The target is a gammaproteobacterial protein containing a transcription elongation factor GreA/GreB C-terminal domain.

Target sequence: MFLDSLYQALIAYAENRVKVAQEAAAQARSAATNTESVAETKWDTFGLENSYLAHGQSVRVAECEADLAYFRKFTFADSEEVTLGSVFEVEREDGWSKVVILSQCCGGGEFECQAKSVLLVTPQTPLGKSLLGKEEGDELVMKRRGEQLDAEIVRIFLEQD

Starting minibinder sequence: SEEERRIEIRAEALYMQAVEYVLANNFDLDEEEKKELRKIVKEYLENGLSVEEFEKEIKELVD

Co-folded model of the target and the binder:
Amino acid sequence: MFLDSLYQALIAYAENRVKVAQEAAAQARSAATNTESVAETKWDTFGLENSYLAHGQSVRVAECEADLAYFRKFTFADSEEVTLGSVFEVEREDGWSKVVILSQCCGGGEFECQAKSVLLVTPQTPLGKSLLGKEEGDELVMKRRGEQLDAEIVRIFLEQD
Amino acid sequence: SEEERRIEIRAEALYMQAVEYVLANNFDLDEEEKKELRKIVKEYLENGLSVEEFEKEIKELVD
């Protein structure tokens, strides 16, 4: 029941990412057909493409489309240990709380499902690596703005949830 | 205006991308930090901040 709603919310999120990227790409193309809108051209072609935000709008659209295709084939893991596809809830000592989906795509993606905040995490990030193999009740340390904060996996969702 | 609308559409896309980047490299953003991030994105698009200035402001927000 929750997992069914979560999957629908995940797909809606991925679809909205495509829509937002497509709309921005259309606006950037319209500006580029005018003479020299340097700032707008700069957004699509210069510098930003090679930074940590570095993708032109057409590259971003293709990425969002590929991510949507990935999630349409995605199934949640049914494992008592955190693995790719796991859905689990993390609570941190300062009150931060998320339902986490460990997936290969959309690290840092965030949406809401049934009044819960959902965060997508990939196994290639430090947080994702620290989560792999953990079980319900296990603890981890998260870093926030120079502080180390204790957190706990308070629940792992299994297929009946 | 139409130009303001075009900027808002582009700002939403960049904001979404920026949030993803930040959350993938940091653990969270609270609501005040999200508001500041939207401001940084709008300043980049409207005022022509250099890429270096844009990246610096994001790093300062999350560091």

All structures and binding outcomes here are computed predictions, not measurements.

The binder is altered by Q17Y+N26Y+V51K, and its predicted grip is greatly loosened relative to the starting design, which remains the baseline. Binder Tyr17 lies against target Arg60 as glutamine did, but Lys51 gives up valine's packing on target Gly47 and Leu48, and Tyr26 finds no stable partner. The binder shifts and loses packing on target Trp43, Tyr52 and Leu53, which may explain the decline.

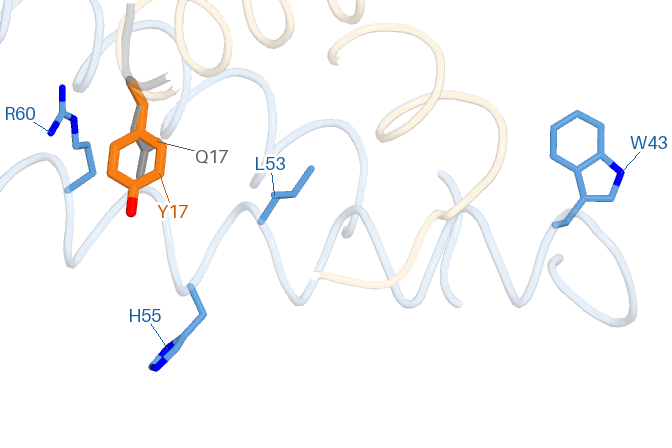
Q17Y near target Trp43, Leu53, His55 and Arg60, with the old side chain gray, the new one orange and target residues blue. Dashes in these pictures mark polar contacts in a single prediction; a bond that most other predictions lack is treated as absent in the text.

Once R10M+Y21K+F27L is made, the predicted interaction is severely undermined, and the mutant cannot be placed reliably. In the baseline, binder Arg10 rests on target Gln27 and Trp43, Tyr21 on target Tyr52 and Leu53, and Phe27 on target Leu127 and Met142. Removing aromatic rings from largely nonpolar patches is a plausible cause.

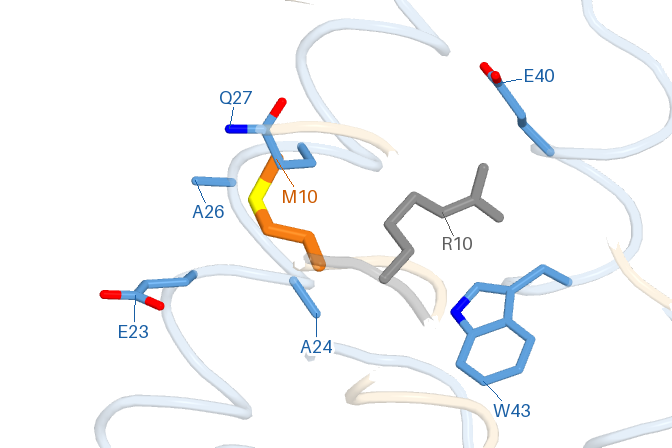
R10M laid onto the baseline pose, near target Gln27, Glu40 and Trp43.

Predicted affinity for R10Y+E20Q+E55L is heavily compromised. Binder Tyr10 adds hydrogen bonds to target Glu40 and the Ala28 backbone. However, neutral Gln20 trades glutamate's salt bridges to target Arg17 and Arg60 and its hydrogen bond to Tyr13 for a hydrogen bond to Arg17. Binder Leu55 also loses the hydrogen bond to target Ser51. These polar losses appear to outweigh the gains.

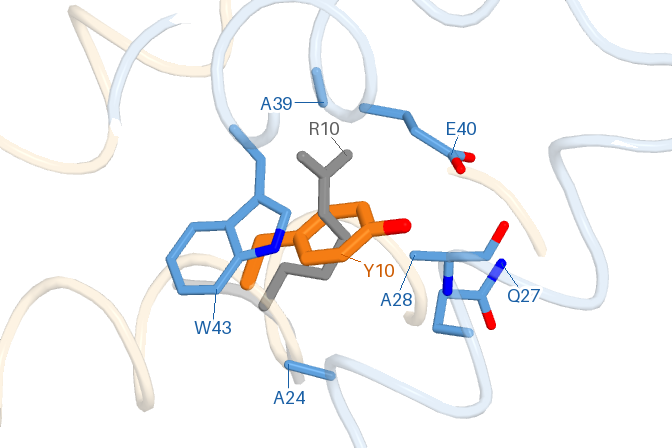
R10Y among target Gln27, Ala28, Glu40 and Trp43.

V19R+N26H+D30T renders the binder more potent in predicted binding, and this mutant becomes the baseline. Binder Arg19 only grazes target Tyr13, Gly108 and Glu110, His26 has no stable partner, and Thr30 gives up aspartate's salt bridge to target Arg144. Binder Ala24 newly rests on target Gly107. A positive charge near Glu110 may help, but the contacts do not clearly explain the gain.

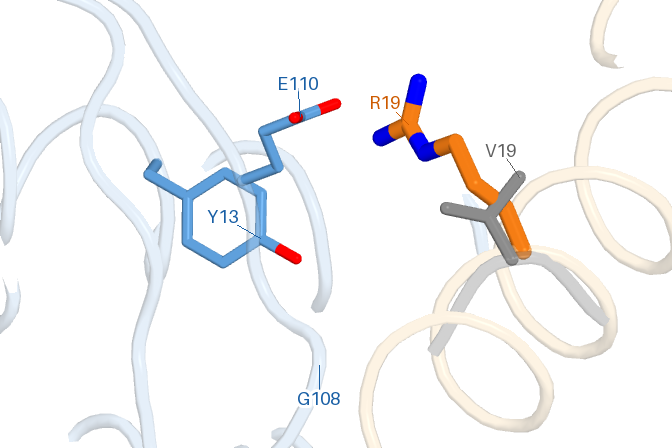
V19R beside target Tyr13, Gly108 and Glu110.

With D28R+F54L+V62M, the binder's modelled grip is much loosened. Binder Asp28 had paired with target Arg92 and Arg144; Arg28 instead sets a positive charge beside them, a repulsion that its new salt bridge to target Asp94 probably cannot offset. Binder Leu54 loses a faint contact with target Leu53, and Met62 merely brushes target Arg145, where valine had packed.

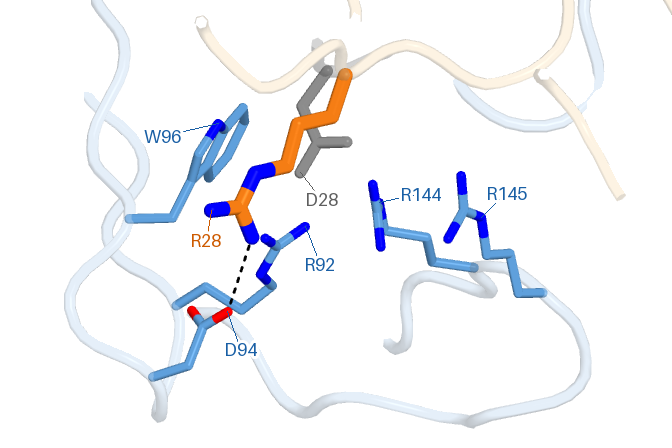
D28R among target Arg92, Asp94, Trp96 and Arg144.

After E20D+D28E+K34L, the computed interaction is sharply undermined, leaving no dependable pose. Both acids keep their charge but change length, which could misalign binder position 20 with target Tyr13, Arg17 and Arg60, and position 28 with target Arg92 and Arg144. Leucine also cannot replace the salt bridge from binder Lys34 to target Glu110.

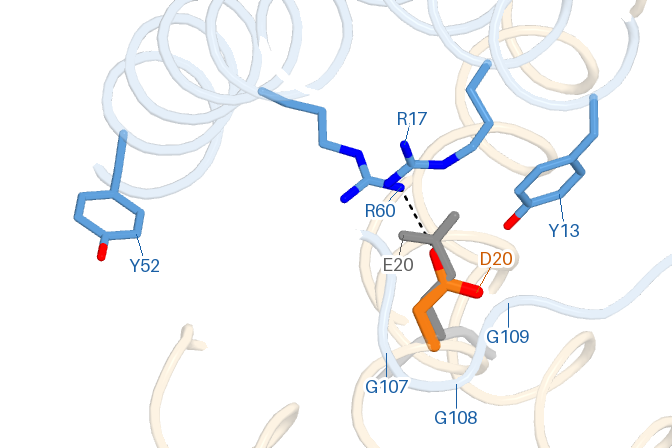
E20D near target Tyr13, Arg17, Arg60 and Gly108.

Predicted affinity for R10I+K34R+N47G is improved, and these substitutions join the baseline. Where binder Arg10 only skimmed target Gln27, Ile10 packs against Gln27, Ala28 and Leu53, suggesting that a compact nonpolar side chain suits this patch. Binder Arg34 keeps the salt bridge to target Glu110, and Gly47 lightly touches target Thr45. As the pose shifts, binder Arg19 also pairs with Glu110 and Ala24 gains a backbone hydrogen bond to target Thr125, while Asp28 loses its salt bridges to target Arg92 and Arg144. No substitution can be credited alone.

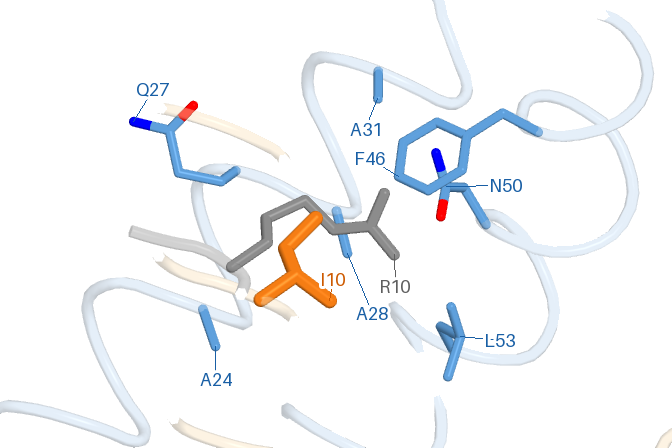
R10I among target Gln27, Ala28, Phe46 and Leu53.

R19K+H26Y+L45F is predicted to render the binder less potent. Binder Lys19 retains the salt bridge to target Glu110, Tyr26 makes no lasting contact, and Phe45 lies on target Phe46 instead of Trp43. Although binder Phe27 gains packing, Ala24 and Asn25 lose their hydrogen bonds to target Thr125 and Leu127, a possible source of the decline.

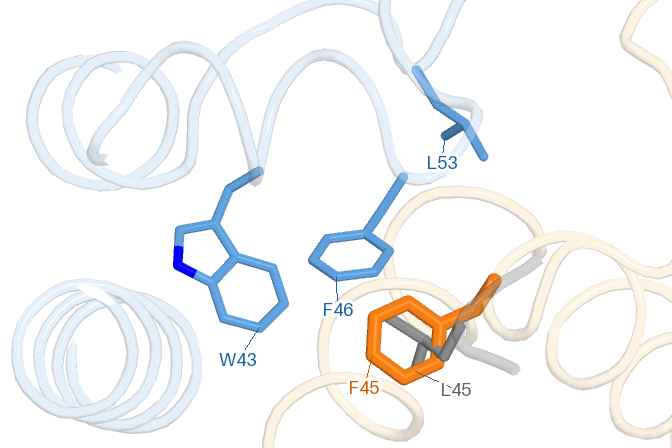
L45F beside target Trp43, Phe46 and Leu53.

The binder is altered by E3M+Q17Y+N25F, and its expected grip is greatly loosened, with no reliable placement. Binder Glu3 was peripheral, but Gln17 hydrogen-bonded to target Gln57, and Asn25 to the backbone of target Leu127. Bulky rings probably fit poorly in place of these amides, and phenylalanine has no side-chain group to make asparagine's bond.

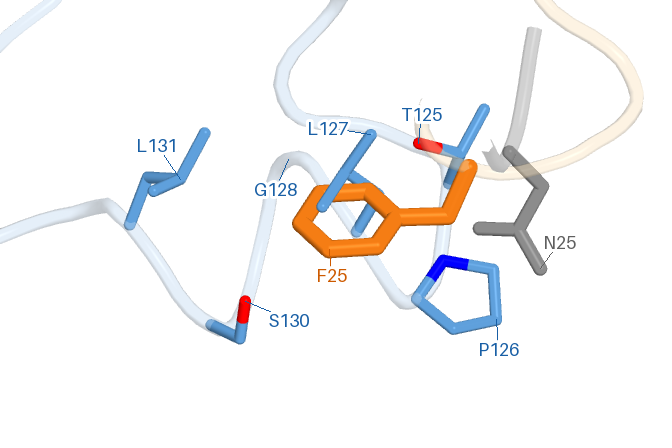
N25F laid onto the baseline pose, near target Thr125, Pro126 and Leu127.

Once E20D+L45F+E46R is made, the modelled interaction is strongly undermined. Binder Asp20 still pairs with target Arg17 and Arg60 but no longer reaches Tyr13 or Gly108, suggesting that length matters as well as charge. In the shifted pose, binder Phe45 meets target Leu53 instead of Trp43, Arg46 has no steady partner, and Ala24 loses its bond to target Thr125.

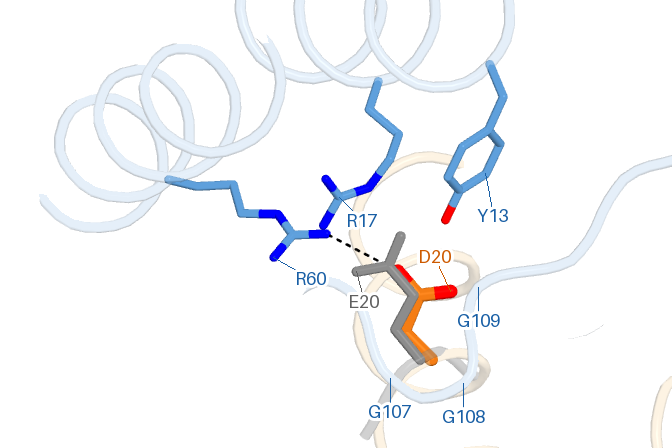
E20D with target Tyr13, Arg17, Arg60 and Gly107 to Gly109.

Computed affinity for A13R+D28S+E46F is severely compromised, and no trustworthy pose emerges. Serine cannot keep the salt bridge from binder Asp28 to target Lys98 and may disturb the contacts with target Trp96. Arginine may also crowd the space between binder position 13 and target Val20, Ala24 and Gln57. Binder Glu46 had little contact to lose.

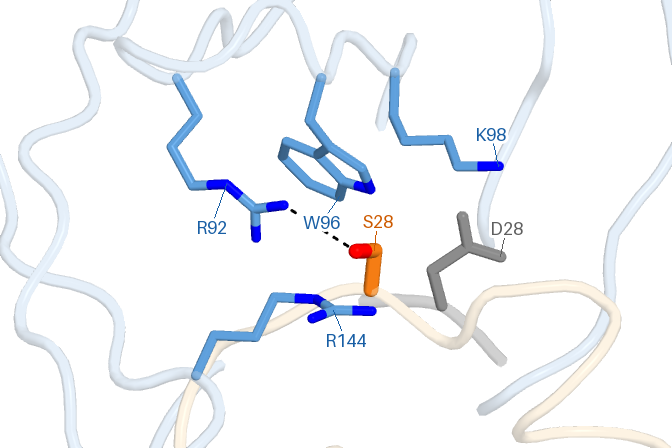
D28S near target Arg92, Trp96, Lys98 and Arg144.

R19E+E33Q+L45Y renders the binder far less potent in predicted binding. Binder Glu19 turns a salt bridge with target Glu110 into a likely repulsion, while neutral Gln33 loses the bridges to target Arg144 and Arg145. Binder Tyr45 leaves target Trp43, and the pose shifts. The result is consistent with a need for complementary charges at both sites.

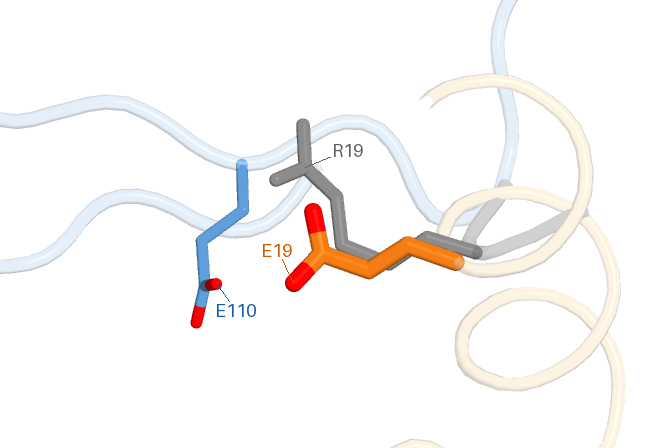
R19E beside target Glu110.

With I10L+M16I+A24G, the predicted grip is kept about as it was, and the baseline stands. Binder Leu10 still covers target Gln27 and Ala28, apparently a fair substitute for isoleucine. Binder Ile16 loses methionine's close packing on target Arg17 and Val20, and Gly24 loses the bond to target Thr125. New packing of binder Phe27 on target Leu119 and Val121 may compensate.

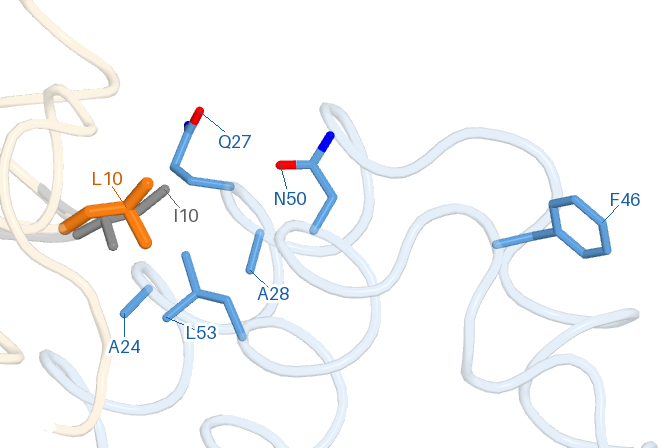
I10L among target Ala24, Gln27, Ala28 and Leu53.

After A24M+L45I+E46D, the modelled interaction is essentially preserved, and the substitutions are not retained. Binder Met24 keeps the backbone bond to target Thr125 and adds packing on Gly107. Binder Ile45 exchanges target Trp43 for Phe46, another aromatic partner, and Asp46 stays marginal beside target Lys42. Such similar contacts may account for the similar outcome.

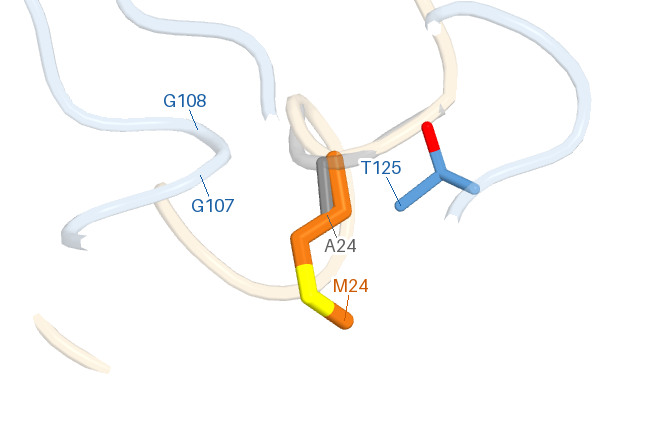
A24M beside target Gly107, Gly108 and Thr125.

Expected affinity for A13F+R19F+F27M is heavily compromised, and the mutant's placement is uncertain. Binder Phe27 had nestled among target Trp96, Val100, Leu127, Leu140 and Met142, a hydrophobic pocket that flexible methionine may fill less well. Binder Phe19 cannot form a salt bridge to target Glu110, and Phe13 adds considerable bulk where alanine sat.

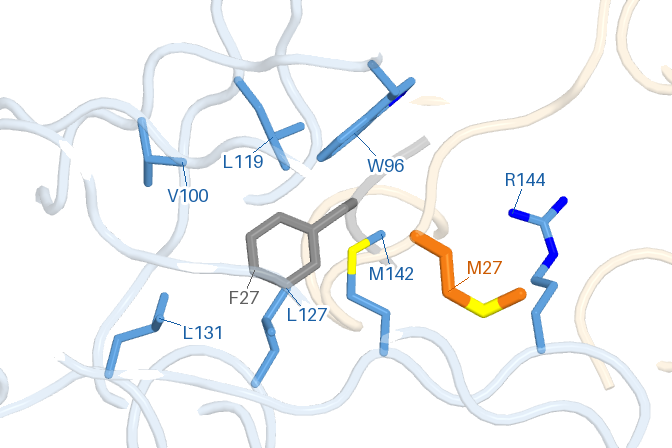
F27M laid onto the baseline pose, among target Trp96, Val100, Leu127 and Met142.

E20Y+F27R+E33H is predicted to render the binder much less potent, with no credible pose. It removes the binder acids that pair with target Arg17 and Arg60 and with Arg144 and Arg145. It also replaces the ring of binder Phe27 with a charge, presumably costly to bury among nonpolar residues.

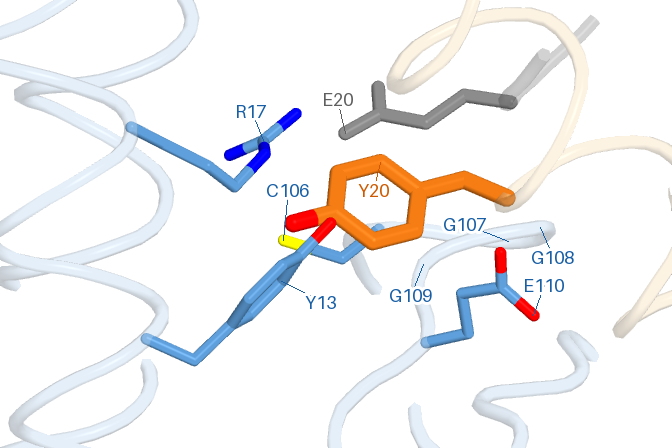
E20Y laid onto the baseline pose, near target Tyr13, Arg17 and Gly108.

The binder is altered by I7L+E46Q+D63N, and its computed grip stays much the same, so the baseline is kept. Binder Leu7 touches target Trp43 more lightly than isoleucine did, Gln46 loses a faint contact with target Lys42, and Asn63 still skims target Arg145. The acids removed seem to contribute little.

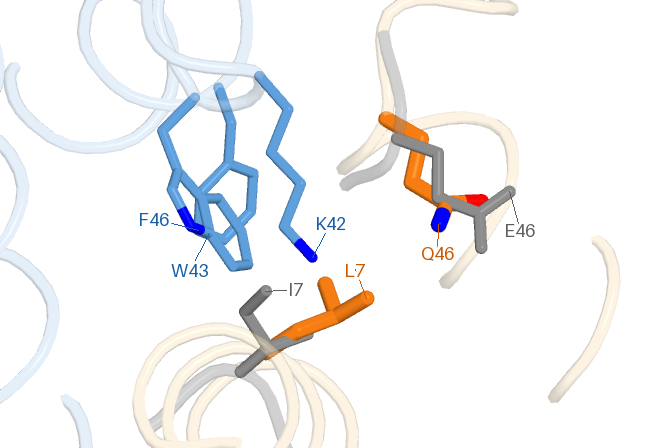
I7L and E46Q near target Lys42, Trp43 and Phe46.

Once R6M+E20V+K42Y is made, the predicted interaction is severely undermined, and no dependable pose remains. Binder Arg6 had rested on target Gln27 and Ala31, while binder Lys42 had no lasting contact. The likeliest cause, though not isolated, is that valine can make none of binder Glu20's polar bonds to target Tyr13, Arg17 and Arg60.

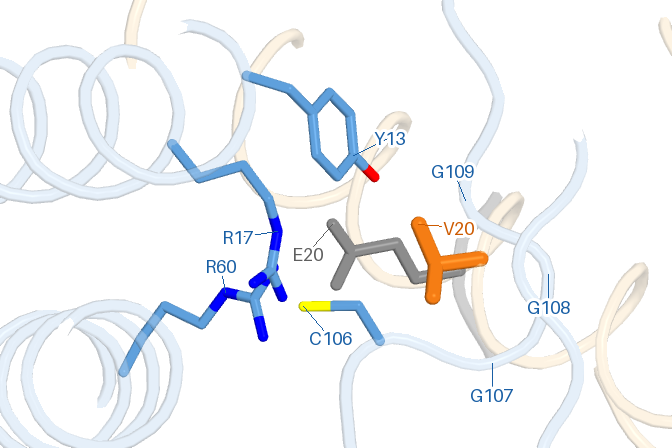
E20V near target Tyr13, Arg17, Arg60 and Gly108.

Modelled affinity for R6A+I7Y+L29Q is compromised. Binder Ala6 keeps target Gln27 but trades Ala31 for Trp43, Tyr7 moves from target Trp43 to Phe46, and Gln29 remains marginal beside target Arg144. Farther along the helix, binder Arg19 and Leu23 lose packing on target Glu110 and Leu119, and Ala24 loses its bond to target Thr125. Changes at one end of the helix may thus unsettle the other.

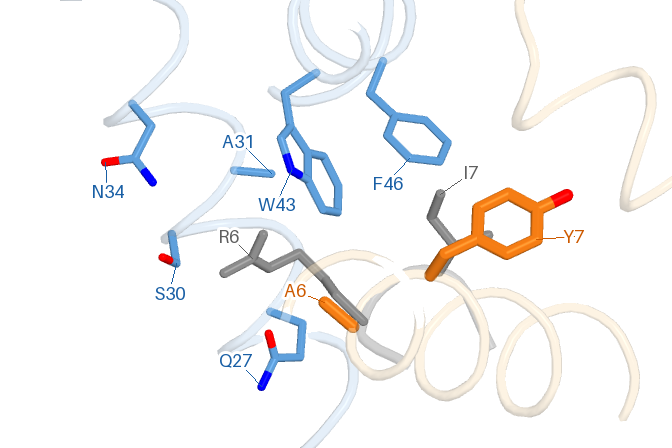
R6A and I7Y near target Gln27, Ala31, Trp43 and Phe46.

The best design overall combines V19R+N26H+D30T with R10I+K34R+N47G. It is predicted to bind far better than the starting design, through a confidently modelled interface.

Final sequence: SEEERRIEIIAEALYMQAREYVLANHFDLTEEERKELRKIVKEYLEGGLSVEEFEKEIKELVD

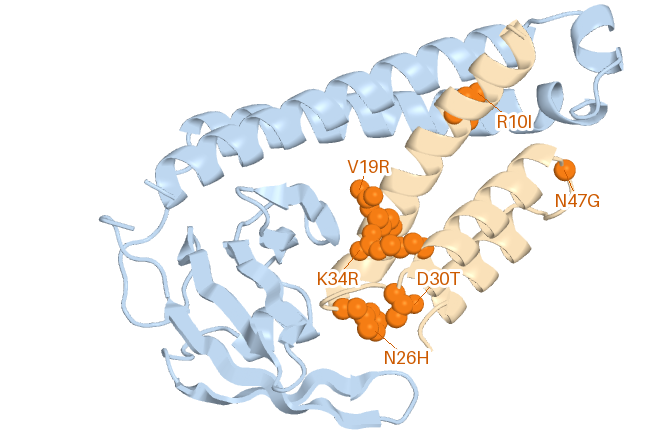
The final complex, with the target pale blue, the binder pale orange and side chains that differ from the start as orange spheres.

The predictions favor an interface carried mainly by the binder's first helix and the following loop, although each preference is inferred from substitutions made in groups. Binder position 20 appears to need glutamate, with the charge for target Arg17 and Arg60 and the reach for Tyr13. Binder Phe27 suits the pocket around target Trp96, Leu127 and Met142, and binder Asp28 suits target Trp96 and Lys98. Binder Arg19 and Arg34 complement target Glu110, while binder Glu33 complements target Arg144 and Arg145. Isoleucine or leucine is favored at binder positions 10 and 45, and hydrogen-bonding amides at 17 and 25.

The predictions disfavor shortening or neutralizing binder Glu20, replacing Phe27 or Asp28, and reversing the charge at position 19. Bulky residues at binder position 13 and aromatic rings at 17, 25 or 45 appear only in mutants predicted to bind more weakly, and are probably best avoided.